# Reading a nanobody's interface with the toxin HicA

The surface this nanobody covered on HicA, a toxin from Bacillota, was mostly helical and took in both ends of the chain. Acidic side chains lay beside a patch of aromatic and other hydrophobic residues.

Target sequence: MGRDEKLYEKIKNNPKSVTFEEIDRLLVNVAGFTKRNGSRASHFFYKHEKLKDINGFVNIPYAKPIKSIYIKKAIKAFEEVMGL

Starting nanobody (VHH): EVQLLESGGGEVQPGGSLRLSCAASGFTFSAYTMSWYRQAPGKQREWVSYITAKGSIEYAESVKGRFTISRDNAKNTLYLQMSSLRAEDTAVYYCAKASLRARDPRDPSGIDVWGQGTLVTVKP

Folding the sequences together gives this model.
């Protein structure tokens, strides 16, 4: 199993133990989301043209730990973009 | 450790049927496109069928209408129901897991895990 698959499996199966660097790498490097800083400190927004909602985005706060609700939403968006 | 273990191969008369199974472990089975490939003696490994995570199915033209792929995500198992078997179907059949980035499941370069295979022999 490749590096990208191991990252996805780790995050999907352990959403309470995910670092910002891990979810950021999954969204940007694996799925090709584009990242921008929000006007709120420590929040990052991720967009992808393949999301069904043209105004949709994934919001990830920089936190240790990141609340799992953000990770679960990000995984659903990742799966949508990847056709899973 | 990711594993794919095929079973159900054997010897059968022309026109007969077999059901192949592939037990999968070590990964989130439901998230990946799964495929069957086969390799006849002296030939290149060729694509037989795939089923995507969302349930989309394609067959090679040579098996269309005779073979049925299915998956049971609760049991982590891929199936191939083969019917109306012909001598040309004699081959080792392989279960295959596509990588996340594979663009065409019919292309073996997009497969990141292969099973060891199960032999199907259709008597002449």
């Amino acid at each position: 199993m490749g590096r990208d698959e191991k990252l996805y499996e780790k995050i999907k199966n352990n959403p309470k133990s995910v670092t910002f660097e891990e979810i950021d790498r999954l969204l940007v490097n694996v799925a090709g989301f584009t990242k921008r800083n929000g006007s709120r400190a420590s929040h990052f927004f991720y967009k992808h043209e393949k999301l069904k909602d043209i105004n949709g985005f994934v919001n990830i706060p920089y936190a240790k730990p990141i609340k799992s609700i953000y990770i679960k939403k990000a995984i659903k968006a990742f799966e949508e973009v990847m056709g899973l | 450790e990711v594993q794919l273990l095929e079973s159900g191969g054997g010897e059968v008369q022309p026109g007969g049927s077999l059901r192949l199974s592939c037990a999968a472990s070590g990964f989130t089975f439901s998230a990946y496109t799964m495929s069957w490939y086969r390799q006849a003696p002296g030939k290149q490994r060729e694509w037989v069928s795939y089923i995507t995570a969302k349930g989309s199915i394609e067959y090679a033209e040579s098996v269309k209408g005779r073979f049925t792929i299915s998956r049971d995500n609760a049991k982590n198992t891929l199936y191939l129901q083969m019917s109306s078997l012909r001598a040309e179907d004699t081959a080792v059949y392989y279960c295959a897991k596509a990588s996340l980035r594979a663009r065409d499941p019919r292309d073996p370069s997009g497969i990141d895990v292969w099973g060891q295979g199960t032999l199907v022999t259709v008597k002449p």

All structures and changes in binding came from calculation, not experiment. Numbering is sequential along each chain, and residues belong to the binder unless marked as the target's. Each trial mutated the parent sequence, the best design up to that point, and only improvements were carried forward.

## Trial 1: A31S/E58D

A31, in the first binding loop (CDR1), rested against target Y8, while E58 in CDR2 had no lasting contact. Predicted binding improved, and both mutations were kept. S31 preserved the packing and added a hydrogen bond to target Y8, although F27 stopped packing against target M1. The new hydroxyl plausibly helped, but its effect was not separated from that of E58D.

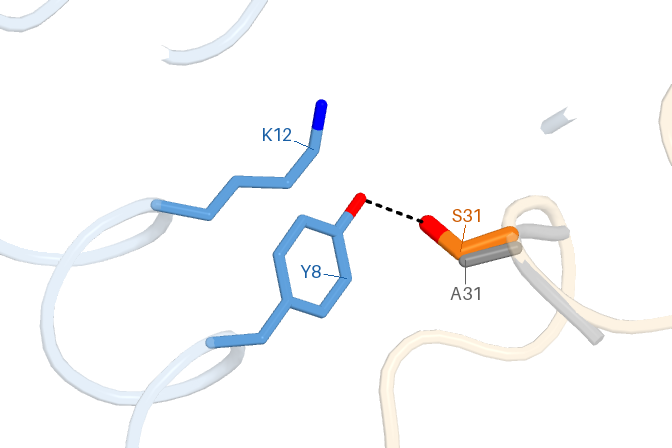
A31S is shown near target Y8 and K12, with the old side chain gray, the new one orange and target residues blue. Here and below, any dashes link polar atoms that lie close in one sampled model; the text follows the consensus of the predictions, so the two can differ.

## Trial 2: R101T/D112P

In CDR3, R101 formed a salt bridge with target D4 and hydrogen-bonded to the backbone of target N29. D112 lay near the similarly charged target E5. Predicted binding was essentially unchanged, so the parent sequence stayed. T101 only grazed target M82, P112 had no stable partner, and K97 gained a salt bridge to target E5. Electrostatic gains and losses may have cancelled.

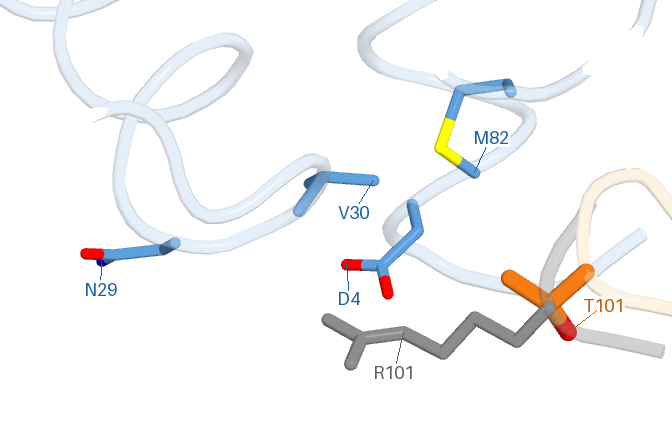
R101T is shown with target D4, N29, V30 and M82.

## Trial 3: L100K

L100 in CDR3 packed against target E5, Y8 and L84, with a backbone hydrogen bond to that glutamate. The calculation strongly disfavored lysine. No reliable binding pose emerged, possibly because burying a charge in this partly hydrophobic site cost more than nearby acids could repay.

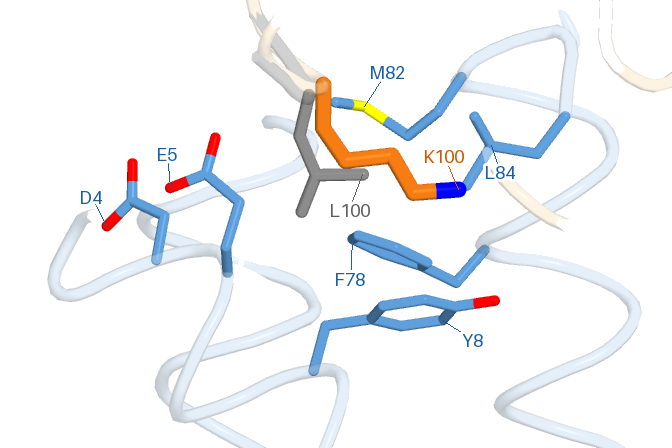
L100K is overlaid on the parent's pose near target E5, Y8, F78 and L84.

## Trial 4: S99Y

S99 in CDR3 only brushed target E5. With tyrosine, predicted binding improved greatly, and the mutation joined the parent sequence. Y99 packed against target E5, R101 against target V30 and M82, and D112 against target M1. K54 lost its packing with target L84, and R101 its hydrogen bond to target N29. The ring probably filled spare space and helped reseat the loop.

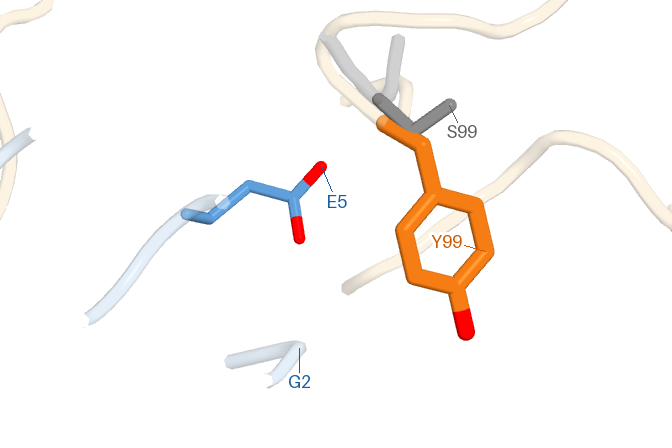
S99Y is shown with target G2 and E5.

## Trial 5: Y99V/D112G

Y99 lay against target E5. D112, near that same acid, touched target M1 and hydrogen-bonded to the backbone of target G2. This variant was expected to be a much weaker binder. V99 scarcely reached target E5, G112 held no contact, and T28 lost its packing with target K12. A new salt bridge from K97 to target E5 apparently could not compensate.

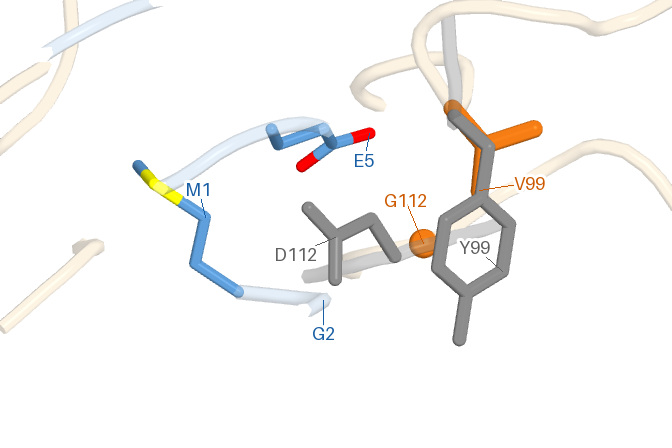
Y99V/D112G is shown with target M1, G2 and E5.

## Trial 6: Y32N

Y32 in CDR1 packed against target E5 and E9 and hydrogen-bonded to the latter. Asparagine reduced predicted binding. N32 made only glancing contact with target E9, suggesting that a polar group needed tyrosine's reach and broad ring to be useful here.

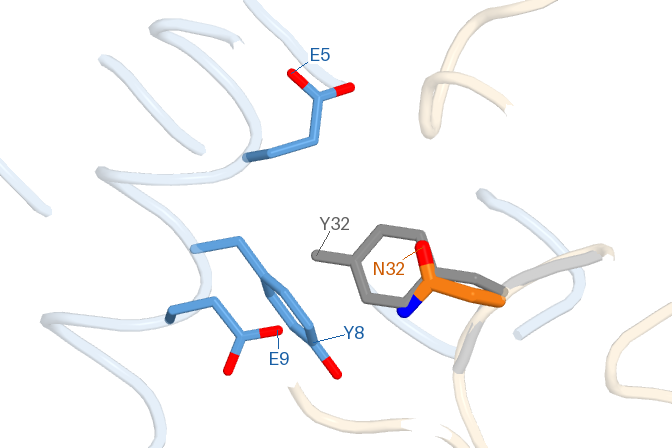
Y32N is shown with target E5, Y8 and E9.

## Trial 7: Y99K/L100N

Both CDR3 residues contacted target E5, and L100 also met target Y8, F78 and L84. Predicted binding was sharply reduced. The variant could not be placed with confidence. Lost hydrophobic packing was a likely cause, though each mutation's share was unknown.

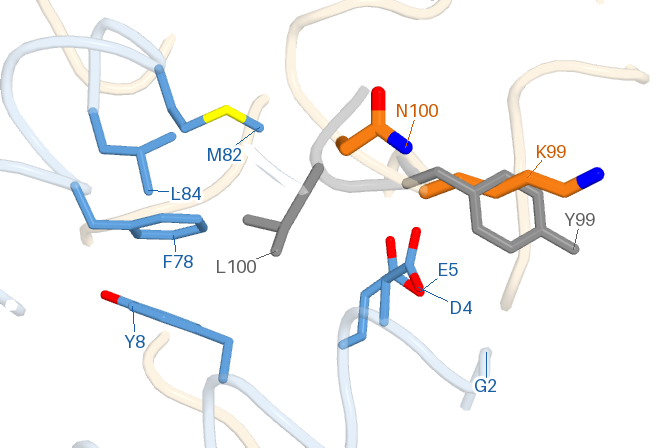
Y99K/L100N is overlaid on the parent's pose near target E5, Y8, F78 and L84.

## Trial 8: L100F

L100 sat among target E5, Y8, F78 and L84. The phenylalanine variant was expected to bind more weakly. F100 retained those contacts and the backbone hydrogen bond, and also reached target M82, so the contacts alone did not explain the result. The larger, flat ring may have fitted less comfortably than branched leucine.

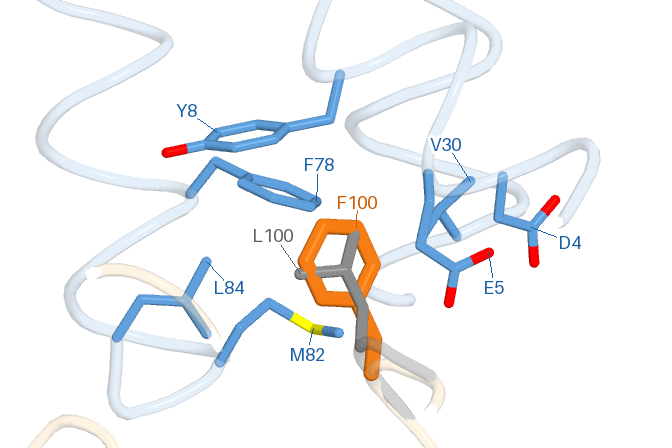
L100F is shown with target E5, Y8, F78, M82 and L84.

## Trial 9: S31L/Y32R

In CDR1, S31 hydrogen-bonded to target Y8, and Y32 to target E9. The pair of mutations was heavily disfavored by the calculation and gave no dependable pose. Although arginine complements acids in charge, losing both hydroxyls and the ring may have spoiled the fit.

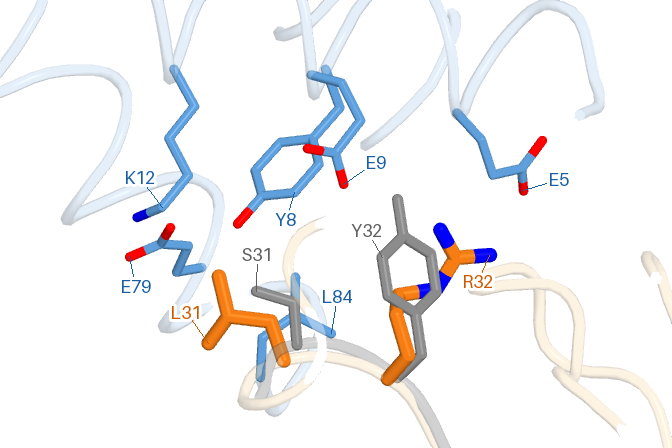
S31L/Y32R is overlaid on the parent's pose near target E5, Y8 and E9.

## Trial 10: F27N/L100W

F27 in CDR1 skimmed target E9, while L100 occupied the patch around target Y8 and F78. Predicted binding fell steeply, and the pose was uncertain. Crowding by tryptophan would agree with the phenylalanine result, but F27N could also have contributed.

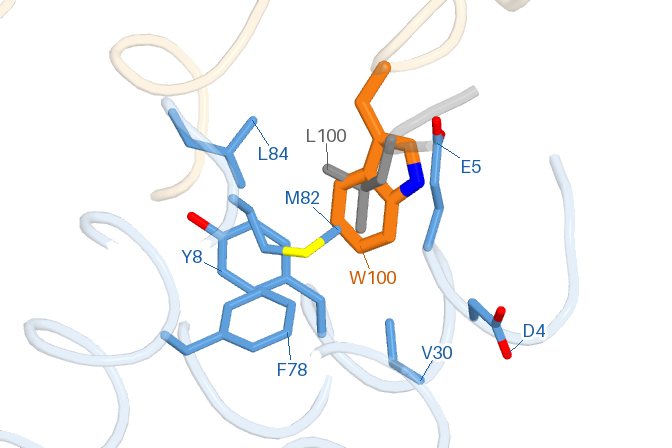
L100W is shown with target Y8, V30, F78, M82 and L84.

## Trial 11: K54R/Y99S

K54 in CDR2 rested on target G83, and Y99 on target E5. The calculation pointed to a much weaker binder. R54 packed against target L84 and hydrogen-bonded to its backbone, but approached the positive target K52. S99 hardly touched target E5, and packing disappeared between T28, Y32 and R101 and target K12, E9 and V30, respectively. Given trial 4, removing tyrosine probably explained much of the decline.

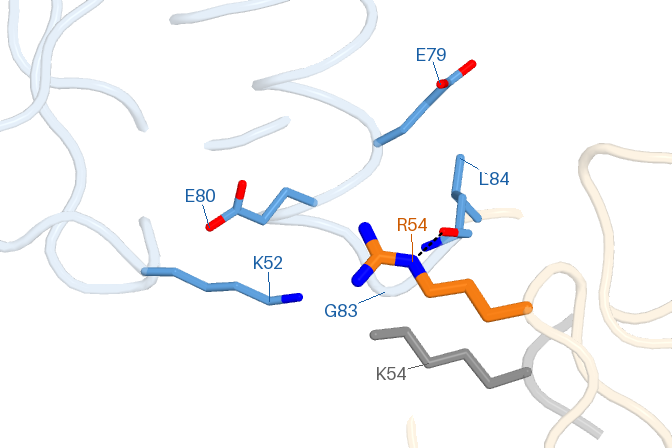
K54R is shown with target K52, G83 and L84.

## Trial 12: I111V/V113M

In CDR3, I111 had no persistent target contact, and V113 just grazed target M1. The calculation favored the variant, which became the parent sequence. V111 still lacked a partner and M113 still only grazed target M1, so the contacts left the gain unexplained.

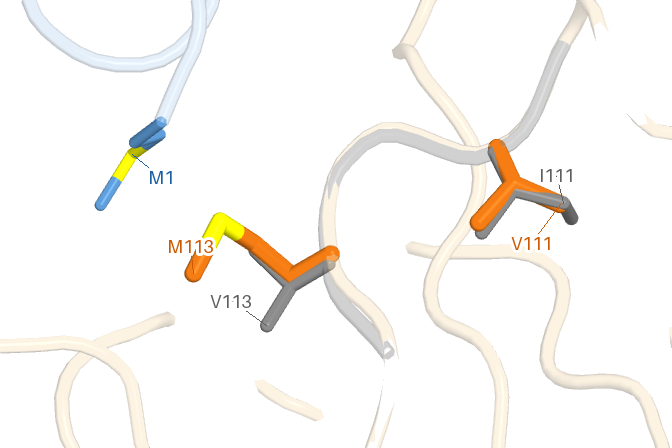
I111V/V113M is shown with target M1.

## Trial 13: K54R/Y99S

In the updated parent sequence, K54 still touched target G83, and Y99 target E5. Predicted binding was again greatly reduced. R54 and R101 hydrogen-bonded to the target backbone at L84 and N29, but S99 barely reached target E5. Y32, R101 and D112 lost packing with target E9, M82 and M1, respectively, supporting the idea that Y99 steadied its neighbors.

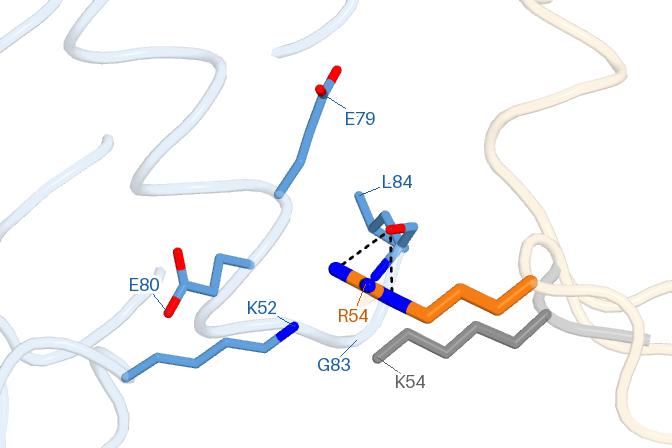
K54R is shown near target K52, E79, E80, G83 and L84.

## Trial 14: K54P/L100W

K54 contacted target G83, while L100 nestled against target Y8, F78 and L84. A far weaker binder was predicted, with no trustworthy pose. Tryptophan may have been too bulky, and proline may have distorted CDR2.

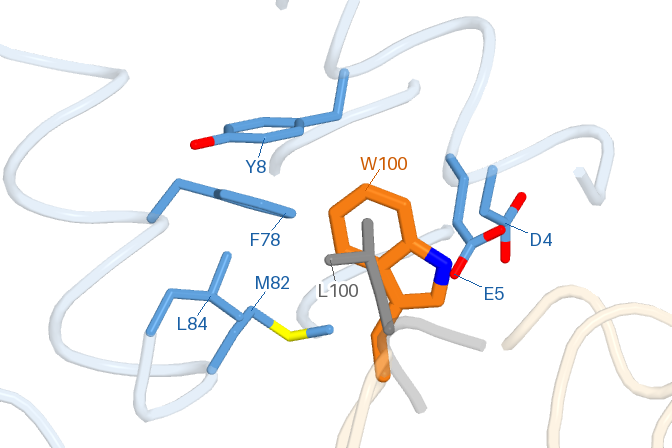
L100W is shown with target E5, Y8, F78 and L84.

## Trial 15: F27H/D112P

F27 lightly touched target M1 and E9, and D112 engaged target M1 and the backbone of target G2. The calculation strongly disfavored the combination and could not position it reliably. D112P had been tolerated alongside R101T in trial 2, so F27H or the contacts D112 had since acquired may have made the difference.

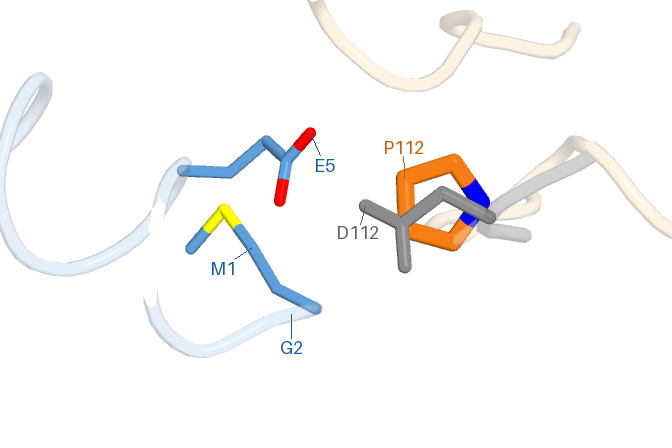
D112P is shown with target M1, G2 and E5.

## Trial 16: F27H/D112S

F27 bordered target M1 and E9, while D112 held its hydrogen bond to target G2. Predicted binding dropped markedly, leaving no credible pose. The similar results with serine and proline suggested a shared cause: losing D112's contacts, losing whatever support F27 gave CDR1, or both.

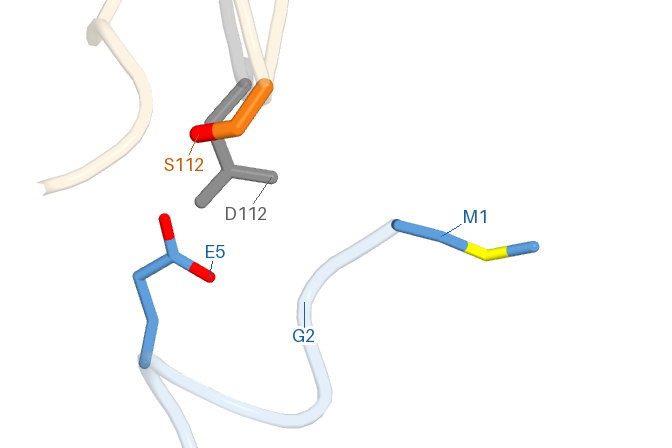
D112S is shown with target M1, G2 and E5.

## The resulting design: A31S/E58D/S99Y/I111V/V113M

The best design came from trial 12. It had a confidently modelled interface and was expected to be a much stronger binder than the starting nanobody.

Final sequence: EVQLLESGGGEVQPGGSLRLSCAASGFTFSSYTMSWYRQAPGKQREWVSYITAKGSIDYAESVKGRFTISRDNAKNTLYLQMSSLRAEDTAVYYCAKAYLRARDPRDPSGVDMWGQGTLVTVKP

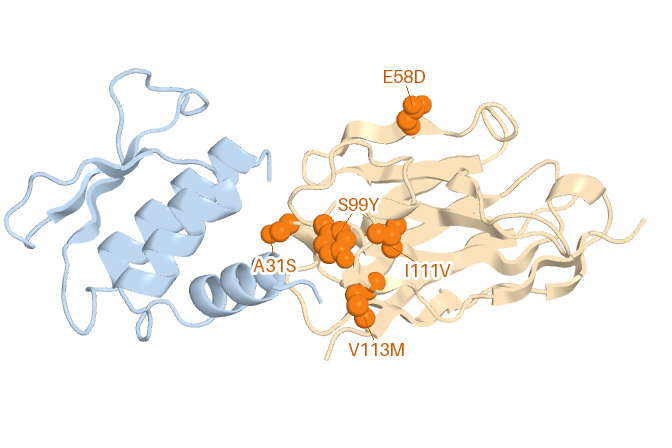
The whole final complex is shown with the target pale blue, the binder pale orange and side chains differing from the start as orange spheres.

## What HicA wants from a binder

The predictions favored tyrosines against the target's acidic helix: Y99 on target E5, and Y32 across target E5 and E9. Smaller residues fared worse at both positions. At position 100 they favored leucine, a medium-sized hydrophobic side chain meeting target Y8, F78 and L84, over either a charge or a bulkier ring.

Around this core, the favored design used the small hydroxyl-bearing T28 and S31 to hydrogen-bond to target E9 and Y8, R101 to pair with target D4, and D112 to hold the target's N-terminus. None was tested alone, so their individual importance was less certain.

The calculations argued against shrinking either tyrosine, replacing L100, or changing F27 and D112 together. They also gave no support to trading close packing for positive charge, however acidic this surface looked.